The target is a thioredoxin-like fold domain-containing protein, or possibly one domain of it. Its site consists mostly of loops, which the starting minibinder, 84 residues long, meets with its second and third helices and the loop between them.

Target sequence: MDTNTKKLRIELLVAGPPTKKCKQLIQMMTSFLEQYPDKLHLDIYYAGEAMTIIPTDGYQRDPADKNRRVPSAYINGKKIASREVPDKDDVEKILISEISKGEDNWQ

Starting binder: QIILIIIIKKKIKNKKNPDEIHEAMVDAFNEAGIDDNEVYAAARRIYERARQRQQQGQQRQQQQQQQQRDIEEFLRFLRRRFLA

A model of the two together, with the target as the first chain:
């Protein structure tokens, strides 16, 4: 993460290798990164691998920590999808809302 | 976690394509509420071995026999890990 500019974090938990849903979710979030490159950062966690990235507090404290579904998606530490590929327009609305809140509200 | 083993056997029945088997295993882990890293890593290894056999051009019957052995070994691993 760029230490001089805070970015809104998107976090995905996926299977390794990614299943169809995992691939679709990764592709969707990558397309948003291309639209908002100065605002978004994407972290991908692979089930079965040790985490090398410090997750957001919201991810870390999710009540489903020992029973997270694959795939799962989090925006600003809030779970927005579990075992599904969410609607792209719904995800974009969430992203725009979080971007408009500004860096002081980002984990 | 005898339920996980039953779900896996049911979901992979008659499947031979490594992608379909891997999808079915992940689906079973989700259904059974399993987020265990060693379980996911073991499923990944089964997939990788199956892909290697396909890339090496092994005969279909040999691929199926070896795939079945890998799955049986995985089920034994699950029994050891989750049965008290």

All structures here are computed, and every change in binding is a prediction drawn from the modelled interface, not a measurement. Each step mutates the incumbent, the best binder so far.

The first step changes binder Val26 to Arg, Asn37 to Thr and Tyr47 to Thr. Val26 rests against target Ala15, Thr19 and Val70, Asn37 hydrogen-bonds to the target's Gly48 backbone, and Tyr47 lies on target Pro17. Predicted recognition is far poorer than in the incumbent. No reliable bound arrangement emerges; a long, charged arginine may not fit valine's small nonpolar site.

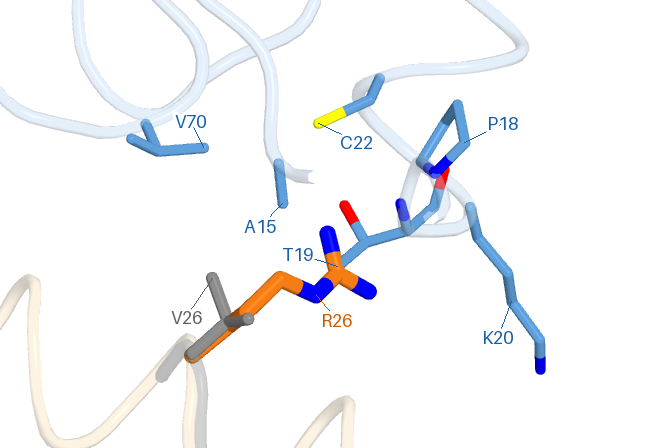
Val26 to Arg on the incumbent's pose near target Ala15, Thr19 and Val70, with the old side chain gray, the new one orange and target residues blue. These views use one predicted model apiece and draw its polar contacts as dashes; the discussion ignores those that don't recur across predictions.

The next step changes Glu31, which only grazes target Arg83, to Asp, and Asn37, bonded to target Gly48, to Pro. This binder should bind more avidly and becomes the incumbent. Pro37 lies against Gly48 without the hydrogen bond, while Asp31 forms a salt bridge with Arg83. The shorter acid probably places its charge better.

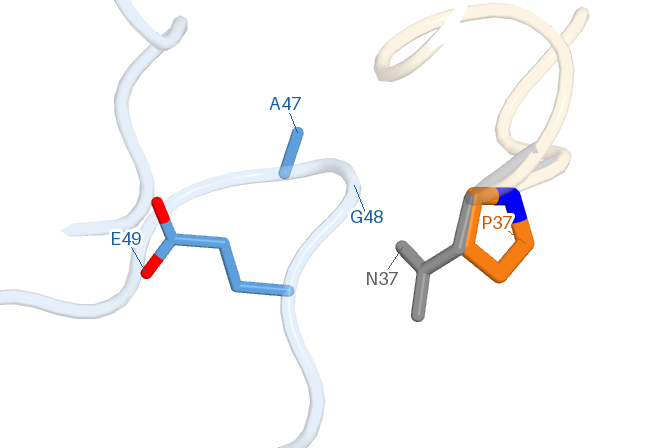
Asn37 to Pro beside target Ala47, Gly48 and Glu49.

Glu23 to Asp, Asp27 to Ala and Asp31 to Asn follow. Glu23 touches target Thr19 and hydrogen-bonds to the target's Lys20 backbone, and both aspartates pair with target Arg83. The predicted effect is to weaken binding greatly. The complex cannot be modelled with confidence, plausibly because the acids facing Arg83 are gone.

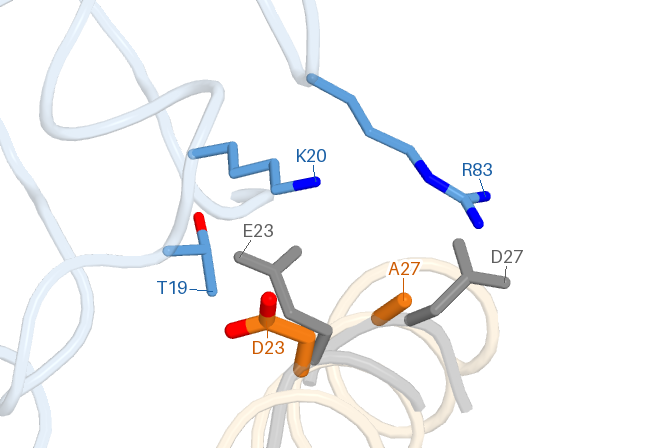
Glu23 to Asp and Asp27 to Ala on the incumbent's pose, near target Thr19, Lys20 and Arg83.

His22, which lies on target Pro17 and hydrogen-bonds to its backbone, now changes to Thr, and Asp27, paired with target Arg83, to Trp. Modelled recognition is much poorer, and the binder finds no dependable position. Threonine may be too short to reach Pro17, and tryptophan offers bulk where there was a complementary charge.

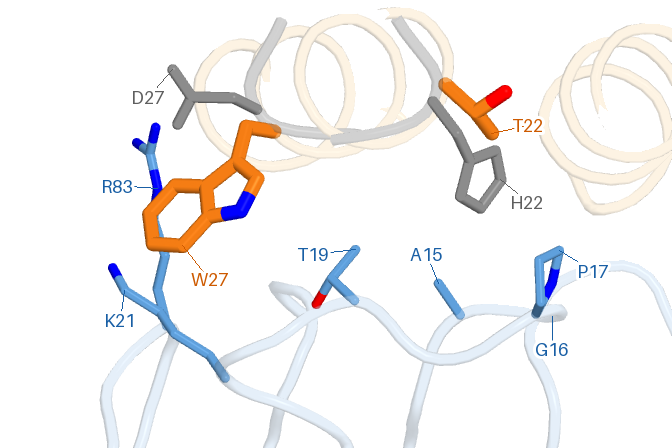
His22 to Thr and Asp27 to Trp on the incumbent's pose, near target Pro17, Thr19 and Lys21.

Another step combines His22 to Leu, Gly33 to Asn and Pro37 to Thr. The old residues meet target Pro17, Asn67 and Gly48 respectively, Gly33 through a backbone hydrogen bond. The variant should bind far less avidly. Leu22 retains packing but no hydrogen bond, Asn33 bonds to target Arg69, and Thr37 extends to target Glu49. Elsewhere, binder Val26 loses target Ala15 and binder Asn30 loses its backbone bond to Arg69, suggesting that the second helix sits less well.

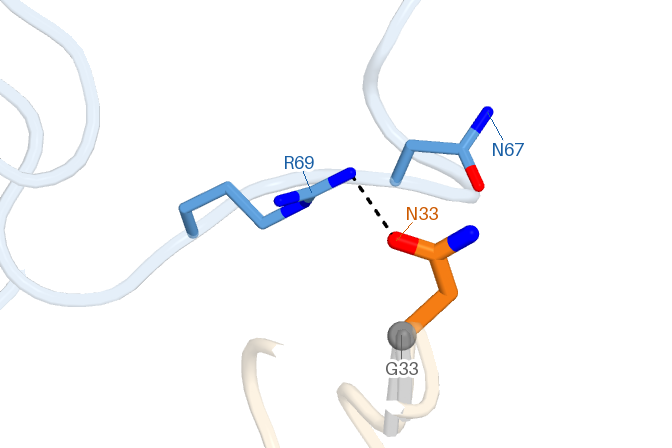
Gly33 to Asn beside target Asn67 and Arg69.

Asp31, paired with target Arg83, then returns to Glu, while Arg51, which has no lasting target contact, changes to Gln. Binding is predicted to weaken sharply. Gln51 also stays clear of the target, and Glu31 scarcely reaches Arg83. Although position 51 could act indirectly, this supports the idea that the acid's length matters at 31.

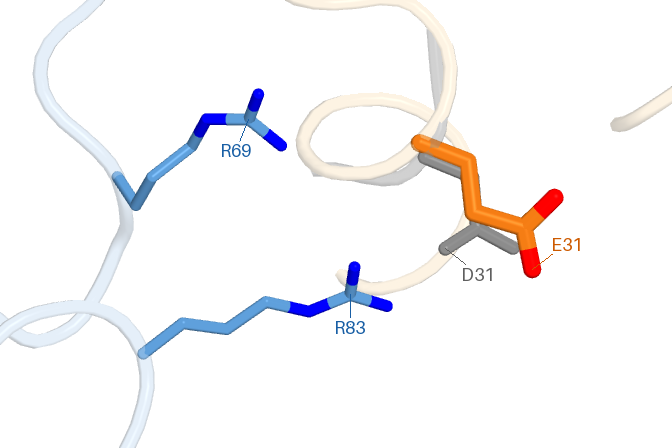
Asp31 to Glu near target Arg69 and Arg83.

Next come Ile6 to Arg, Ile34 to Val and Asp35 to Ile. Of these, only Asp35 steadily touches the target, at Asn67. Predicted recognition improves, and all three mutations enter the incumbent. Arg6 and Val34 make no steady contact, but Ile35 packs against target Leu13. That hydrophobic pairing is a possible reason, though the step does not isolate it.

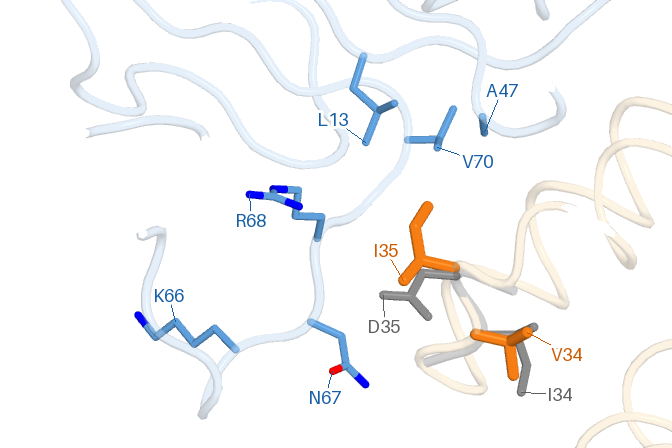
Asp35 to Ile and Ile34 to Val near target Leu13, Asn67 and Val70.

Glu23, which meets target Thr19 and Lys20, changes to Asp, and Val39, without steady target contact, to Ala. This binder should bind less avidly. Asp23 keeps Thr19 but loses the Lys20 backbone, and binder His22 loses its hydrogen bond to target Pro17. Here the longer acid seems necessary for reach.

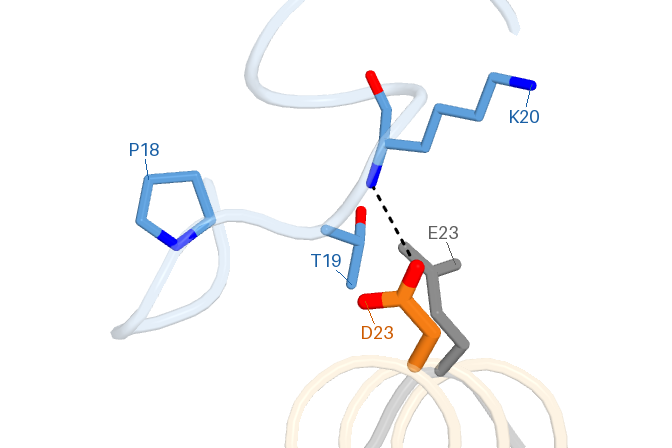
Glu23 to Asp beside target Pro18, Thr19 and Lys20.

The following step changes Ile35 to Gln, Arg44 to Val and Tyr47 to Trp. Ile35 touches target Leu13, Arg44 lies along target Gly16 and Pro17 and pairs with target Glu49, and Tyr47 covers Pro17. The expected effect is weaker binding. Gln35 turns to target Asp65, Lys66 and Arg68, and Trp47 still covers Pro17. Val44 forfeits the salt bridge and most of the packing, a likely cost.

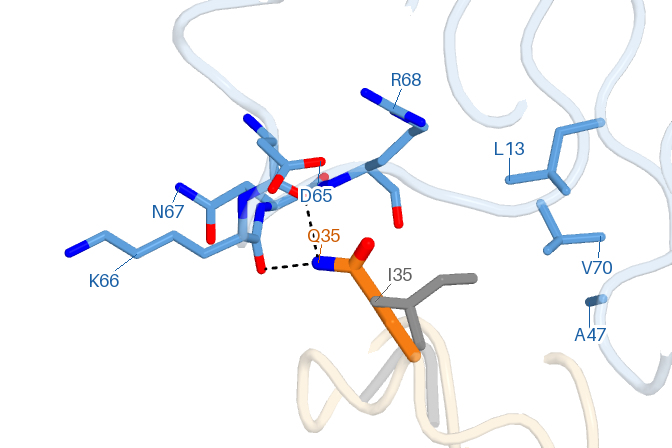
Ile35 to Gln near target Leu13, Asp65, Lys66 and Arg68.

Ile35, on target Leu13, now reverts to Asp, and Pro37, by this point only brushing target Gly48, to Asn. Predicted recognition is about equal to that of the incumbent, which stays. Asp35 touches target Asn67 and hydrogen-bonds to the target's Arg68 backbone, and Asn37 regains its bond to Gly48. These polar contacts may offset the lost hydrophobic one.

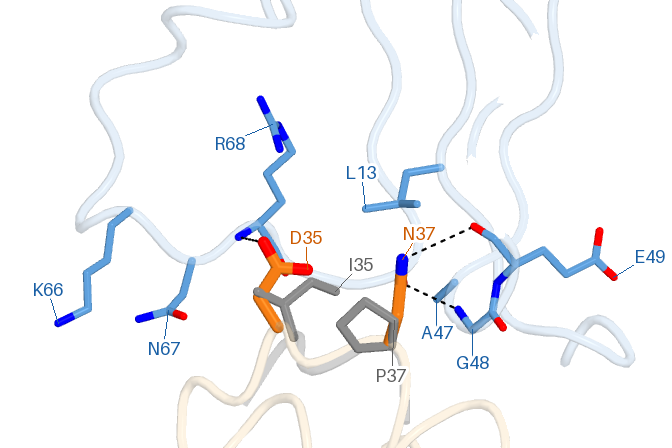
Ile35 to Asp and Pro37 to Asn near target Leu13, Gly48, Asn67 and Arg68.

Val26 to Ser is paired with Asn30 to Glu. Val26 sits among target Ala15, Thr19 and Val70, while Asn30 contacts target Arg69, Val70 and Arg83 and hydrogen-bonds to the Val70 backbone. The variant should bind much less avidly, and no credible complex is obtained. Serine offers little nonpolar surface, and glutamate lacks asparagine's hydrogen-donating amide, so either could be responsible.

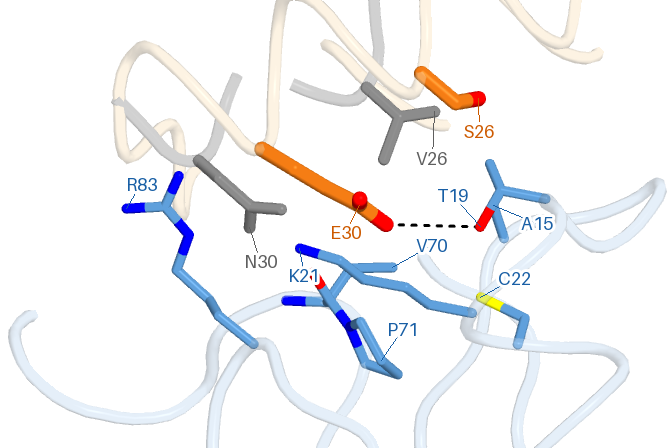
Asn30 to Glu and Val26 to Ser on the incumbent's pose, near target Ala15, Thr19, Val70 and Arg83.

A further step changes Val26 to Ala, Asp27 to Phe and Ala41 to Ser. Val26 fills its nonpolar site, Asp27 pairs with target Arg83, and Ala41 grazes target Gly48. The computed effect is a large weakening, with the binder's placement uncertain. Alanine probably underfills the site, and phenylalanine cannot form a salt bridge.

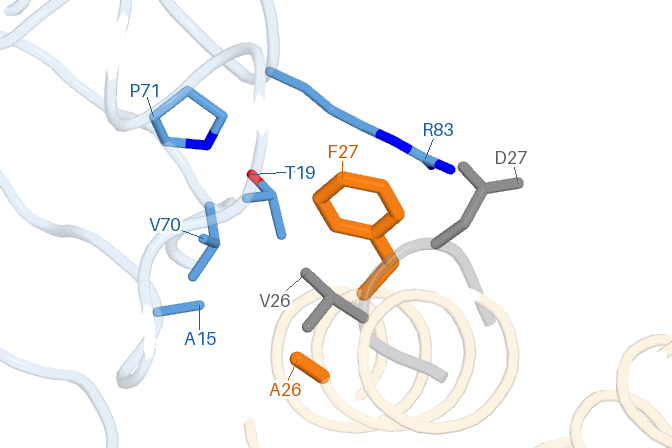
Val26 to Ala and Asp27 to Phe on the incumbent's pose, near target Ala15, Val70 and Arg83.

Asp31 to Tyr, Pro37 to Trp and Arg44 to Lys alter residues facing target Arg83, Gly48 and Glu49 respectively. Modelled recognition is far poorer. Trp37 packs on Gly48, and Lys44 keeps the Glu49 salt bridge but leaves target Pro17. Tyr31 hardly meets Arg83, and binder Asp27 loses its backbone bond to that arginine, pointing again to Asp31's importance.

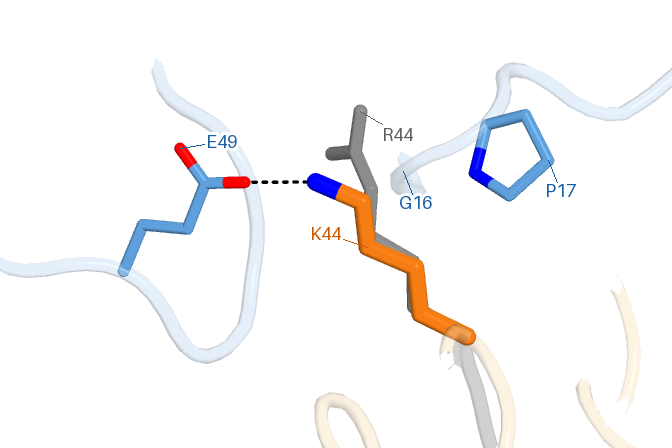
Arg44 to Lys beside target Gly16, Pro17 and Glu49.

Then Asp27, paired with target Arg83, changes to Thr; Ala41, near target Gly48, to Glu; and Arg44, paired with target Glu49, to Gln. This binder should bind far less avidly. Thr27 makes only glancing contact with Arg83, Glu41 lies on Gly48, and Gln44 keeps only target Gly16. Losing charge pairing on both helices probably outweighs the added packing.

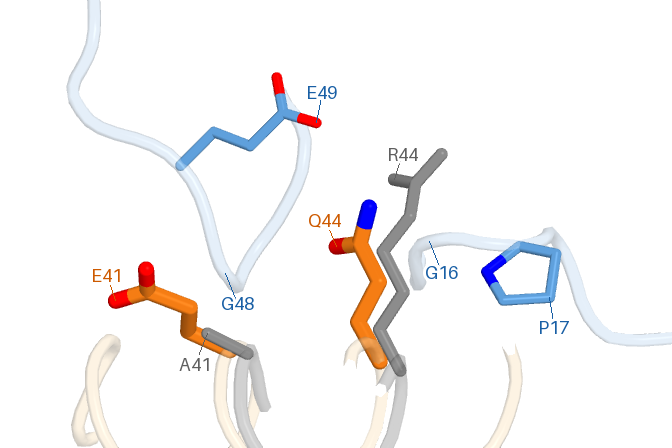
Arg44 to Gln and Ala41 to Glu near target Gly16, Gly48 and Glu49.

Glu23 to Asp and Asp27 to Ser change the partners of target Lys20 and Arg83. The predicted effect is to weaken binding. Asp23 again misses the Lys20 backbone, and binder His22 again loses its bond to target Pro17. Ser27 hydrogen-bonds to Arg83, which may partly replace the salt bridge.

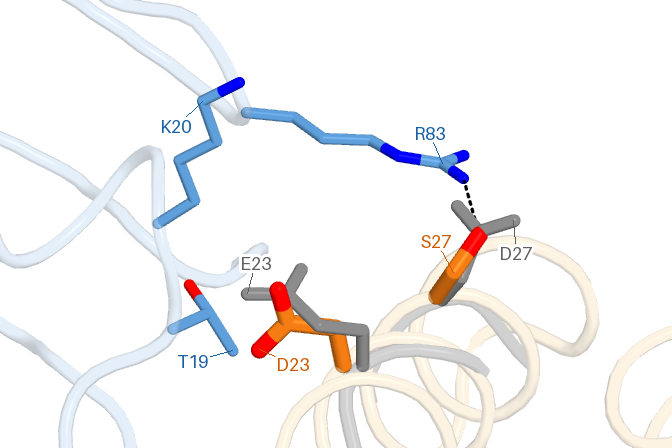
Glu23 to Asp and Asp27 to Ser near target Thr19, Lys20 and Arg83.

Glu23, bonded to target Lys20, next changes to Asn, and Pro37, at the edge of target Gly48, to Asn. Predicted recognition is poorer. Asn37 bonds to the Gly48 backbone, while Asn23 touches only target Thr19. Since Asn37 was tolerated alongside Asp35, the shortened side chain at 23 is the likelier cause.

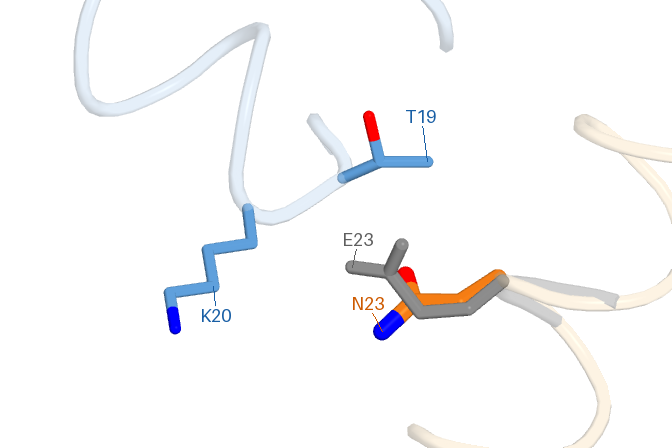
Glu23 to Asn beside target Thr19 and Lys20.

Glu23 to Ala, Asp27 to Ala and Arg44 to Lys replace the partners of target Lys20, Arg83 and Glu49. The variant should bind much less avidly. Lys44 preserves arginine's contacts this time, but Ala23 barely reaches target Thr19, Ala27 holds Arg83 only through its own backbone, and binder His22 loses its hydrogen bond. The missing acids are the probable explanation.

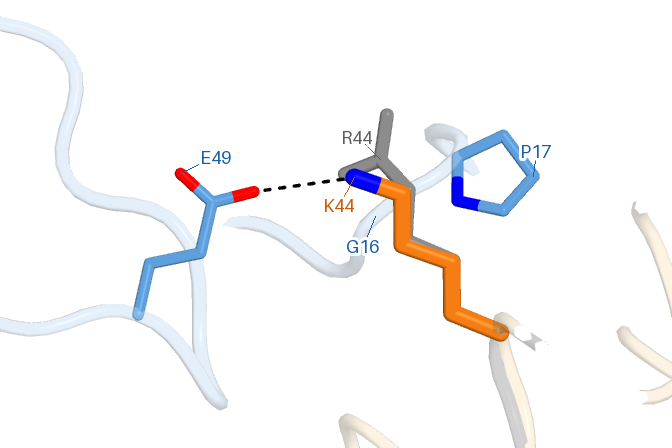
Arg44 to Lys with target Gly16, Pro17 and Glu49.

Asn30, set against target Arg69, Val70 and Arg83, changes to Trp, and Pro37, grazing target Gly48, to Thr. Binding is expected to weaken greatly, and no trustworthy arrangement is found. The large indole may not fit where a small amide bonded to the target's backbone, although Thr37 could contribute.

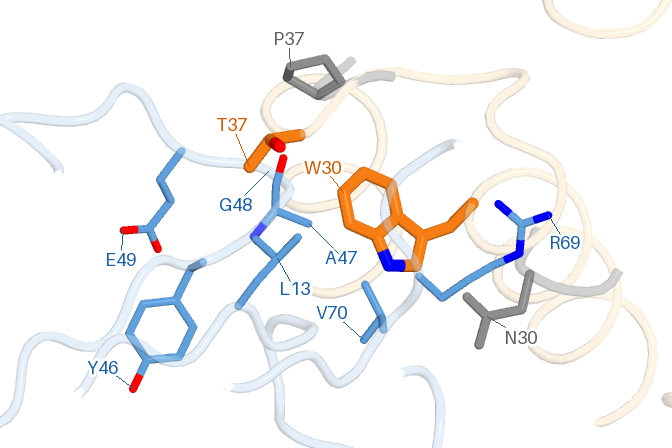
Asn30 to Trp and Pro37 to Thr on the incumbent's pose, near target Gly48, Arg69 and Val70.

Asp31, paired with target Arg83, changes to Lys, and Pro37, beside target Gly48, to His. Modelled recognition is far poorer. His37 hydrogen-bonds to the backbone of target Gly48 and Glu49, but Lys31 barely contacts Arg83 and binder Asp27 loses its backbone bond there. A positive charge facing arginine probably costs more than histidine adds.

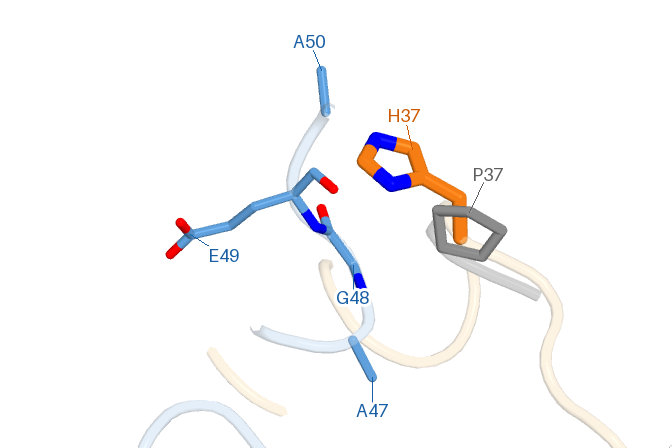
Pro37 to His beside target Gly48, Glu49 and Ala50.

The best design overall carries Ile6 to Arg, Glu31 to Asp, Ile34 to Val, Asp35 to Ile and Asn37 to Pro. It is predicted to bind far better than the starting binder, with a confidently modelled interface.

Final binder: QIILIRIIKKKIKNKKNPDEIHEAMVDAFNDAGVIDPEVYAAARRIYERARQRQQQGQQRQQQQQQQQRDIEEFLRFLRRRFLA

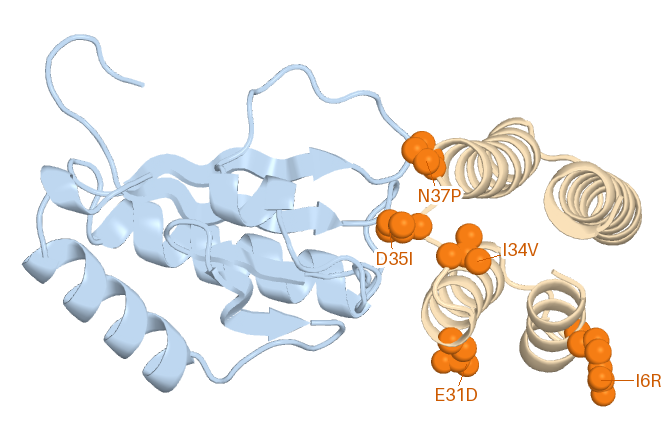
The whole final complex, with the target pale blue, the binder pale orange and side chains that differ from the start as orange spheres.

The predictions favor a second helix that presents aspartates at 27 and 31 to target Arg83 and a long acid, Glu23, to the target's Lys20 backbone. That helix also supplies a compact hydrophobic Val26 against target Ala15, Thr19 and Val70, a small amide, Asn30, at the Val70 backbone, and His22 at target Pro17. On the third helix they favor a long, positive side chain at 44 for target Glu49, with the aromatic Tyr47 on Pro17. Tyr40, never varied, covers target Ala15, Ala47 and Val70. Positions 35 and 37 allow a choice, since Ile with Pro and Asp with Asn fare similarly.

Because mutations came in groups, individual preferences remain inferences. With that limit, the predictions argue against shortening Glu23, removing the charge at 27 or 44, lengthening, neutralizing or reversing the acid at 31, and changing the size or polarity of Val26 and Asn30.